# Reading substitutions in a minibinder against a DUF6036 domain

The starting design was a 63-residue minibinder with three helices, set against a DUF6036 domain-containing protein from Pseudobdellovibrionaceae.

Target sequence: MGQVTKEQLKELFTRVDKRLKKKLDVYIIGGASAILGYEVIKETNDVDVDGPIDPDFKAIFEDEADTLGLDLYLSSRGIFSPPDGYRNRCHSEDFPAEKLRVWYLDQYDLAISKLDRGLGKDYEDLQRVHKKKPFSYEQLIEIFNNEYINVSAIGNLREKKMNLVDLILNLFGSEYAEDAKKKVGL

Starting binder: SVEGMTFFGLAADLRQARRELAANRGSRRSRRRAREAVREAARRLAQYIREQPDKTRFLLSLP

A model of the two together, with the target as the first chain:
Amino acid sequence: MGQVTKEQLKELFTRVDKRLKKKLDVYIIGGASAILGYEVIKETNDVDVDGPIDPDFKAIFEDEADTLGLDLYLSSRGIFSPPDGYRNRCHSEDFPAEKLRVWYLDQYDLAISKLDRGLGKDYEDLQRVHKKKPFSYEQLIEIFNNEYINVSAIGNLREKKMNLVDLILNLFGSEYAEDAKKKVGL
Amino acid sequence: SVEGMTFFGLAADLRQARRELAANRGSRRSRRRAREAVREAARRLAQYIREQPDKTRFLLSLP
Repeated sequence: MGQVTKEQLKELFTRVDKRLKKKLDVYIIGGASAILGYEVIKETNDVDVDGPIDPDFKAIFEDEADTLGLDLYLSSRGIFSPPDGYRNRCHSEDFPAEKLRVWYLDQYDLAISKLDRGLGKDYEDLQRVHKKKPFSYEQLIEIFNNEYINVSAIGNLREKKMNLVDLILNLFGSEYAEDAKKKVGL
Repeated sequence: SVEGMTFFGLAADLRQARRELAANRGSRRSRRRAREAVREAARRLAQYIREQPDKTRFLLSLP
């Protein structure tokens, strides 16, 4: 099992929904959010969720993943949180479901959540997102300054600002990167 | 091609590869693979610098 696609995740969640006993909202973050929301194709073994994982959901998810031949496991991540307020901007995955609601990150929250590590593969994914649904420069700056910068406890703030300016340079060019430098206080 | 890559992202990849090599207590083959990962990360960063000299200069000038 190499790569995981949006279609495979939708089939998996459809199977999980049929076995759930109660209504459940699940907030997908990280790489799986990029797969679901923006059709990024990735090799991954983890589906990262925000918040506590319902034990019945985890058991059913991993059993159905195994049935489909997908090497996927649920995990809860505590060190790379999306920007504050991200849940209000999340989008639901459209699939046949009676009990399960699967939420994925808005493209701005996804982009900003990747600034802590600055991994090159993560930025390649963001370029694909940008081509499908162009980022607004103003929204990136707004969410960074108002929602992310104040709540992230991980990493160096200067590095996050530099990573943002680098992202802006890549997406929009040098004029916008110069403005971003000013707006984030570099 | 370095389309969709960022300078600091590639630099972070190289740092991570170097940390993984330094921490590798495995076989000779495992360490060889780790060294190859460092070389590949370094090649990608060097390619970016060659292909994007203006972006590199700007980013290195940040305070």

The binder's opening loop and first helix lay along the target's G118–E124 stretch and reached across to D166 and N170. The backbone of binder F7 and F8 hydrogen-bonded to D166, while binder G9 met the backbone of target G118 and G120. From the third helix, F58, L59 and L62 covered a largely nonpolar patch including target M162, V165, L169 and L186.

All structures and binding effects here were computed, and none was measured. Each step was built on the best design so far, the incumbent, and compared with it. Substitutions always refer to the binder.

## Step 1: D13Y

D13Y left predicted binding about the same. In the first helix, the aspartate had rested against target L119 and hydrogen-bonded to the backbone of G120. Tyrosine found no lasting partner, and binder T6 also lost touch with target N170. Giving up these contacts cost little, suggesting that they were not essential. The starting design remained the incumbent.

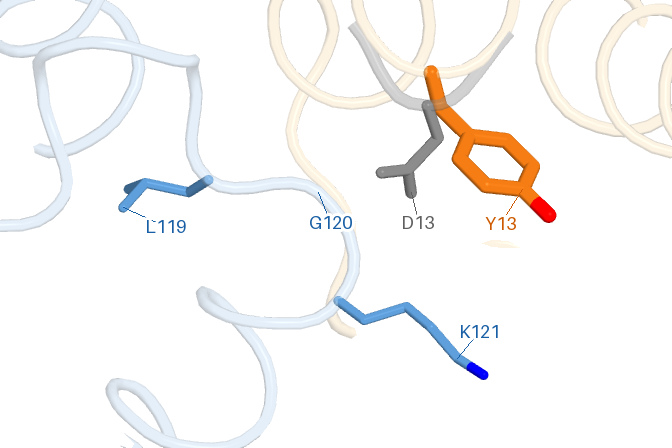
D13Y near target L119, G120 and K121, with the old side chain gray, the new one orange and target residues blue. The close-ups each come from a single predicted structure, whose polar contacts are dashed; the text goes by what most predictions agree on, which may be fewer bonds.

## Step 2: E3Y/G9E/L59A

Computed binding went down sharply with E3Y/G9E/L59A, and the variant was dropped. It could not be placed reliably on the target, so only the old contacts offered clues. Binder E3 had no regular partner, but G9 had bonded backbone to backbone with target G118 and G120, leaving perhaps too little room for glutamate. Alanine at 59 would also remove most of the side chain that had met target D166 and L169. Either could have contributed.

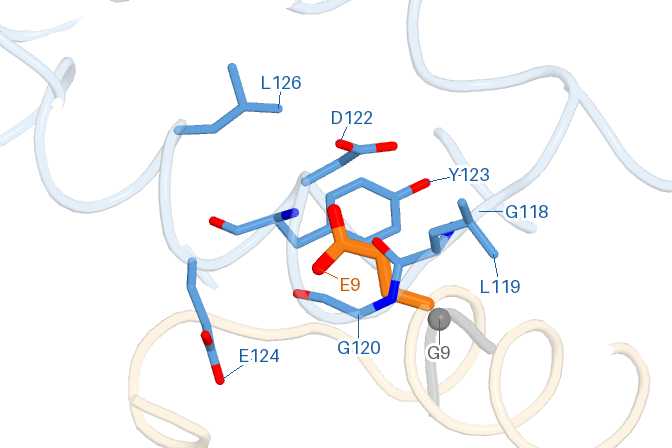
G9E overlaid on the earlier design's pose, near target G118, L119, G120 and Y123.

## Step 3: F7Y/F8I/D13E

F7Y/F8I/D13E made predicted binding much weaker and was discarded. No dependable complex emerged from these first-helix changes. Binder F8 had laid its ring against target M162 and D166, a surface that the shorter, branched isoleucine might cover poorly. F7 had engaged D166 through its backbone, and D13 had met L119 and G120. Their separate effects could not be told apart.

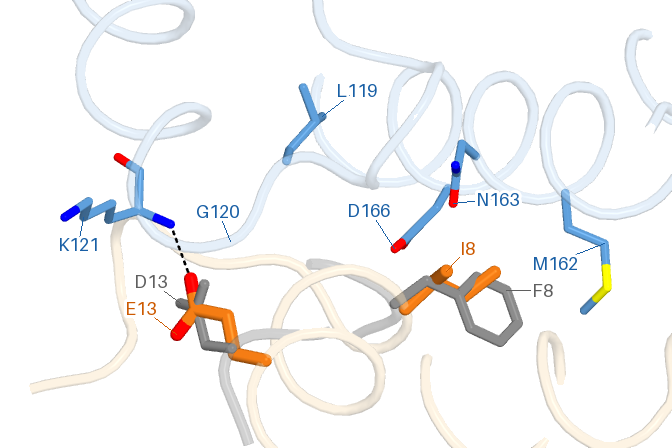
F8I and D13E with target L119, G120, M162 and D166.

## Step 4: K55M

With K55M, computed binding went down, so the lysine stayed. In the third helix, it had leaned against target L169. Methionine kept that contact and reached N170, while binder T6 gained a hydrogen bond to target D166. These additions did not explain the loss. Possibly the positive charge had been useful on a target face rich in acidic residues.

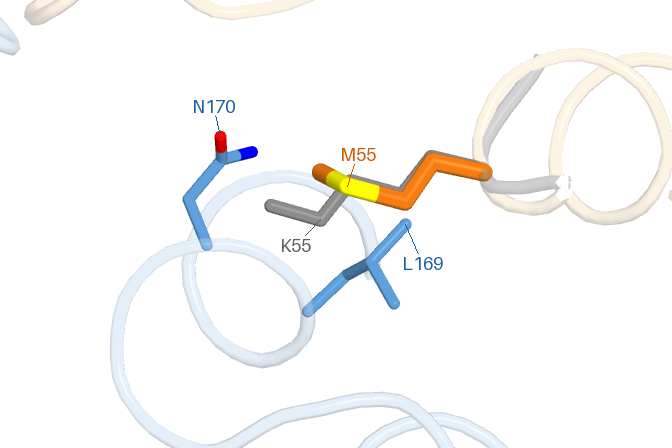
K55M beside target L169 and N170.

## Step 5: L10W

Predicted binding was essentially unchanged by L10W, which was not kept. The first-helix leucine had only grazed target G118 and G120, and tryptophan made no persistent contact. Elsewhere, the backbone of binder E3 gained a hydrogen bond to target N170, and binder A12 met L119, without a clear benefit. The larger ring apparently had no target surface to cover.

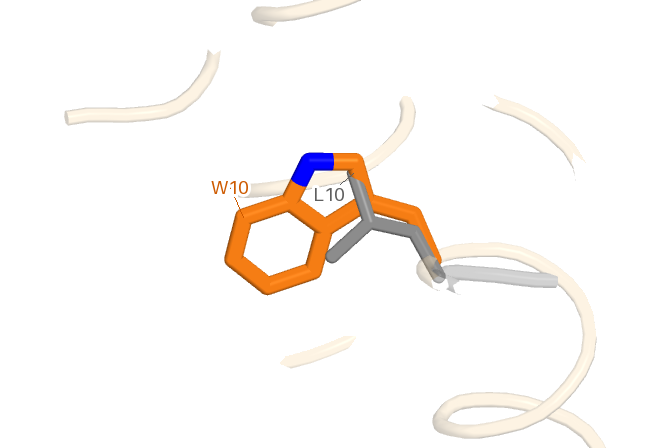
L10W, with no target residue close enough to be drawn.

## Step 6: P63Q

P63Q gave stronger predicted binding and became the incumbent. The terminal proline had touched target L186 and made a backbone hydrogen bond to R158. Glutamine lay against M162 instead, and its longer, flexible side chain may have fitted this edge of the patch more easily than proline's ring. Binder A12 also met target L119, although the same contact had brought no clear gain in step 5.

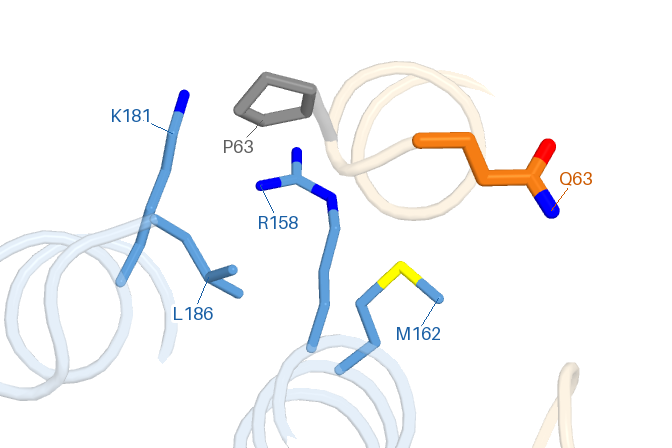
P63Q among target R158, M162, K181 and L186.

## Step 7: F7L/A12K/N24V

Computed binding went up with F7L/A12K/N24V, and all three substitutions joined Q63 in the new incumbent. Leucine at 7 preserved the backbone hydrogen bond to target D166. Lysine at 12 kept alanine's contact with L119 and added a hydrogen bond to the backbone of target D116. Binder Q16 also settled against L119, while loop position 24 had no stable target contact before or after.

Lysine plausibly suited this spot because its hydrocarbon stem can lie against leucine while its amine reaches a backbone carbonyl. It was never tested alone, however, so the gain belonged to the group.

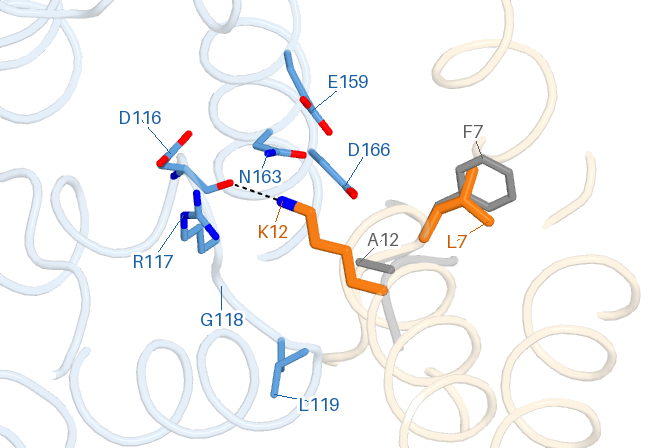
A12K and F7L with target D116, R117, L119 and D166.

## Step 8: L59F

On its own, L59F made predicted binding far weaker and left the binder's placement uncertain. Leucine had sat in the third helix against target D166 and L169. A broad, rigid ring may have crowded this space beside D166, which also anchored the first helix. Being hydrophobic was apparently not enough here, and L59 was retained.

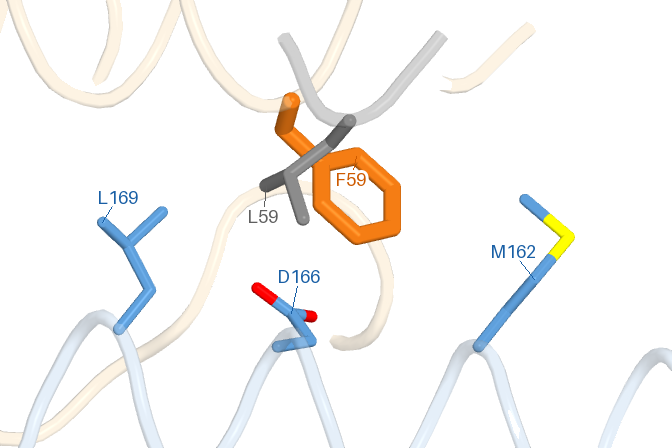
L59F beside target M162, D166 and L169.

## Step 9: L7Y/L59F/L62I

L7Y/L59F/L62I sent computed binding steeply down and was rejected. Y7 kept the backbone bond to target D166, but F59 met M162 and D166, losing leucine's contact with L169. I62 held on to target R158, V165 and K181 while giving up M162 and L186.

Binder Q16 and Q63 lost their contacts with target L119 and M162, respectively. Gains from binder M5 to G120 and E124, and from T6 to D166, did not compensate. Given step 8, L59F could have accounted for the decline, so the other substitutions remained hard to judge.

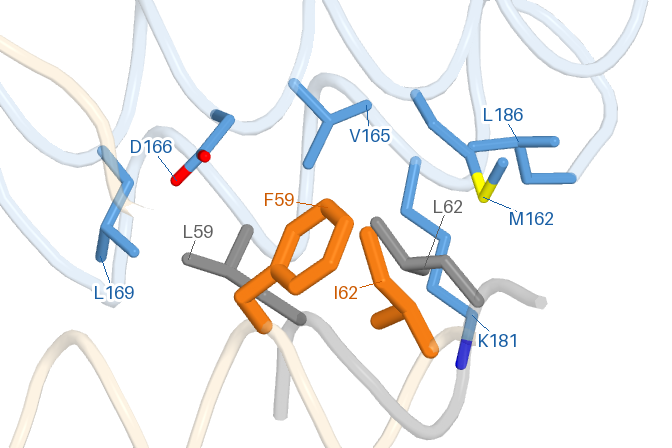
L62I and L59F with target M162, V165, L169 and L186.

## Step 10: M5Q/T6K/R44K

Predicted binding was much weaker for M5Q/T6K/R44K, which had no trustworthy bound arrangement and was set aside. Binder M5 had only brushed the target, whereas T6 had nestled among Y123, D166 and N170, where a long lysine might not fit. In the incumbent, R44 of the second helix formed a salt bridge with target E124. Lysine would keep that charge but alter its reach and geometry. Neither explanation was tested separately.

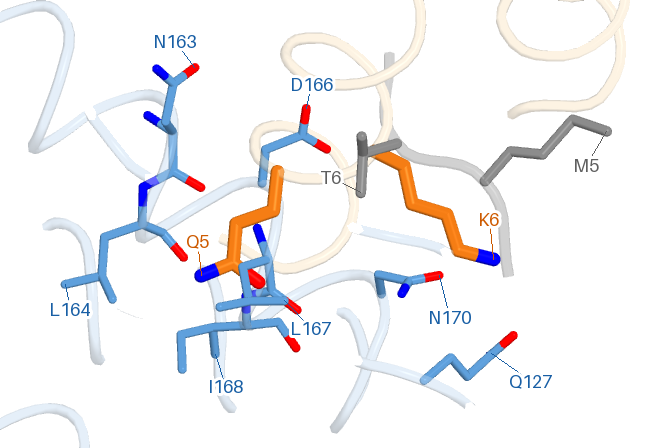
T6K and M5Q overlaid on the earlier design's pose, near target Q127, D166 and N170.

## Step 11: G4R/F8K/L59M

G4R/F8K/L59M brought a large drop in computed binding and was not adopted. The complex was too uncertain to read. Binder G4 had been only lightly engaged, but F8 and L59 had both flanked target D166. Lysine at 8 might seem a good partner for that aspartate, yet it would remove the ring covering M162. Methionine would also reshape the contact with target L169, so the cause remained open.

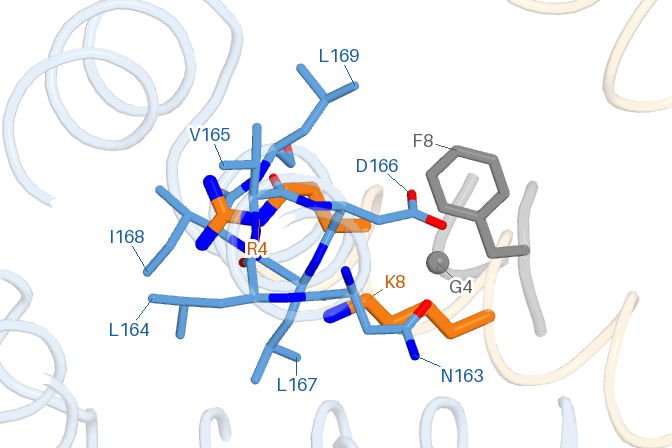
F8K and G4R overlaid on the earlier design's pose, near target N163, D166 and L169.

## Step 12: R44F/L59F/L62M

For R44F/L59F/L62M, predicted binding was far weaker, with no convincing placement, and the incumbent stood. Phenylalanine at 44 could not form the salt bridge to target E124. Methionine at 62 replaced a leucine fitted among M162, V165, K181 and L186. Because L59F had been damaging alone, the result said little about either companion.

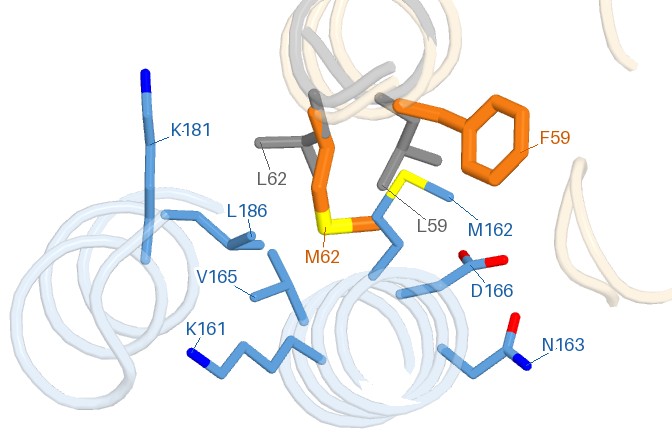
L62M and L59F overlaid on the earlier design's pose, near target M162, V165, D166 and L186.

## Step 13: M5A/K12R/Q63P

Computed binding fell a long way with M5A/K12R/Q63P, so none was carried forward. Position 5 remained marginal. Arginine at 12 lay against target R117, giving up lysine's contacts with D116 and L119, and binder Q16 also left L119. Proline at 63 traded M162 for its earlier contacts with R158 and L186, undoing step 6.

A new salt bridge between binder R15 and target E159 did not rescue the design. The contacts suggested that preserving charge at position 12 need not preserve fit.

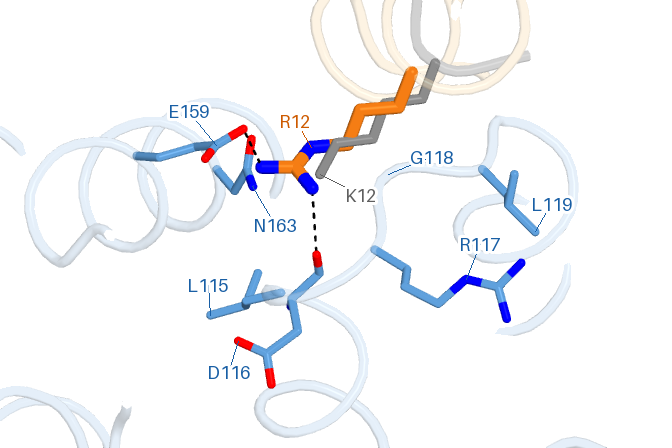
K12R near target D116, R117 and L119.

## Step 14: L7K/G9D/K12E

L7K/G9D/K12E left predicted binding much weaker and was abandoned, with its bound position unresolved. Lysine at 7 introduced a charge where the backbone had bonded to target D166. Aspartate at 9 added a side chain at the close approach to G120, echoing step 2. Glutamate at 12 could not donate lysine's hydrogen bond to the D116 backbone. Any of these might have unsettled the first helix.

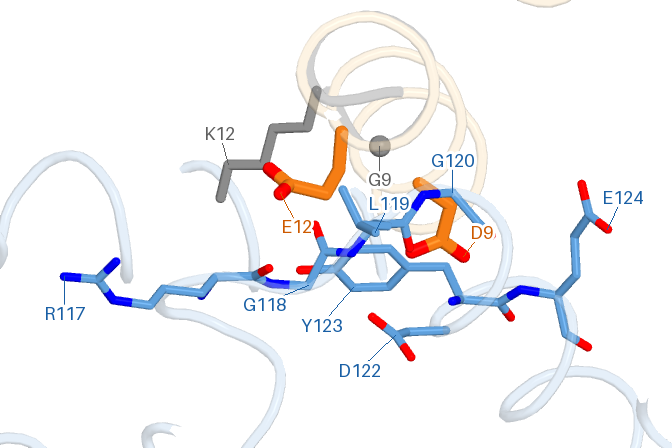
K12E and G9D overlaid on the earlier design's pose, near target R117, L119, G120 and D122.

## Step 15: K12Y/Q16D/F58Y

With K12Y/Q16D/F58Y, computed binding went down and the incumbent was kept. Y12 moved from target D116 and L119 to R117, and D16 left L119 to skim R117. Y58 retained A177 and hydrogen-bonded to E178 and its backbone, but lost V165.

Binder G4, M5 and T6 gained contacts with target E124, K121 and G120, respectively. Meanwhile, binder G9 and D13 lost their bonds to G120, and R44 lost its salt bridge. The new polar contacts apparently did not repay this rearrangement.

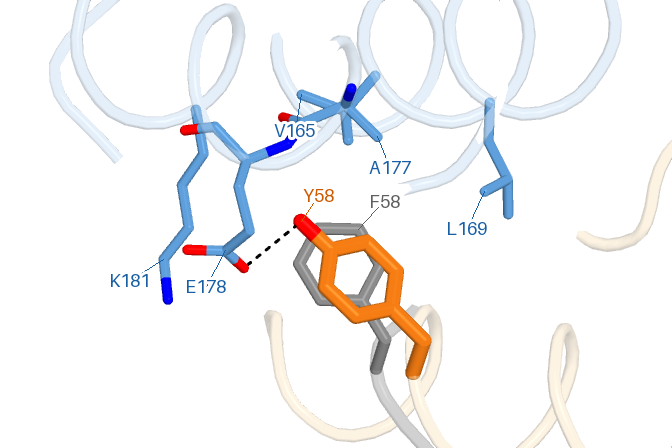
F58Y among target V165, L169, A177 and E178.

## What this target wants from a binder

The best design came from step 7 and carried F7L/A12K/N24V/P63Q. Its predicted binding was far stronger than the starting design's, and its interface was modelled with confidence.

Final binder: SVEGMTLFGLAKDLRQARRELAAVRGSRRSRRRAREAVREAARRLAQYIREQPDKTRFLLSLQ

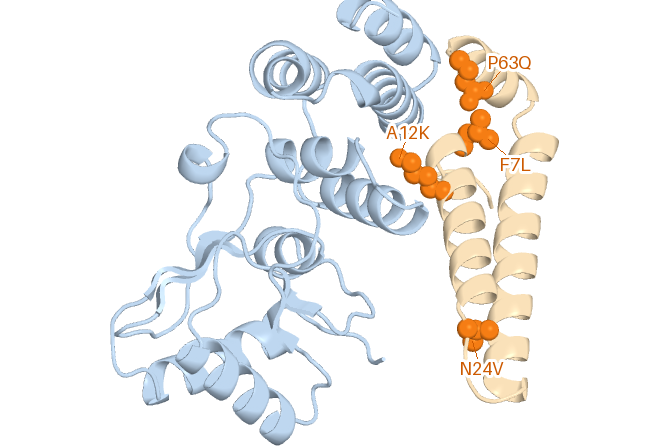
The final complex, with the target pale blue, the binder pale orange and side chains that differ from the start as orange spheres.

The predictions favored a first helix anchored by backbone hydrogen bonds, from binder positions 7 and 8 to target D166 and from G9 to G120. The best design paired these with a compact T6, an aromatic F8 against M162, and K12 reaching the D116 backbone. K12 and Q16 covered target L119, while R44 supplied a positive partner for E124. Support for these side chains came from contacts and grouped substitutions, so their individual worth remained uncertain.

At the other end, the predictions favored nonpolar F58, L59 and L62 over the target's M162, V165, L169 and L186. The clearest individual preferences were leucine over phenylalanine at 59, lysine over methionine at 55, and glutamine over proline at 63. Large aromatics at 10 or 13 offered no benefit. Overall, the predictions argued against putting a ring at 59 and, less directly, against acidic side chains at 9 or sacrificing the contacts around D116 and L119 for new ones elsewhere.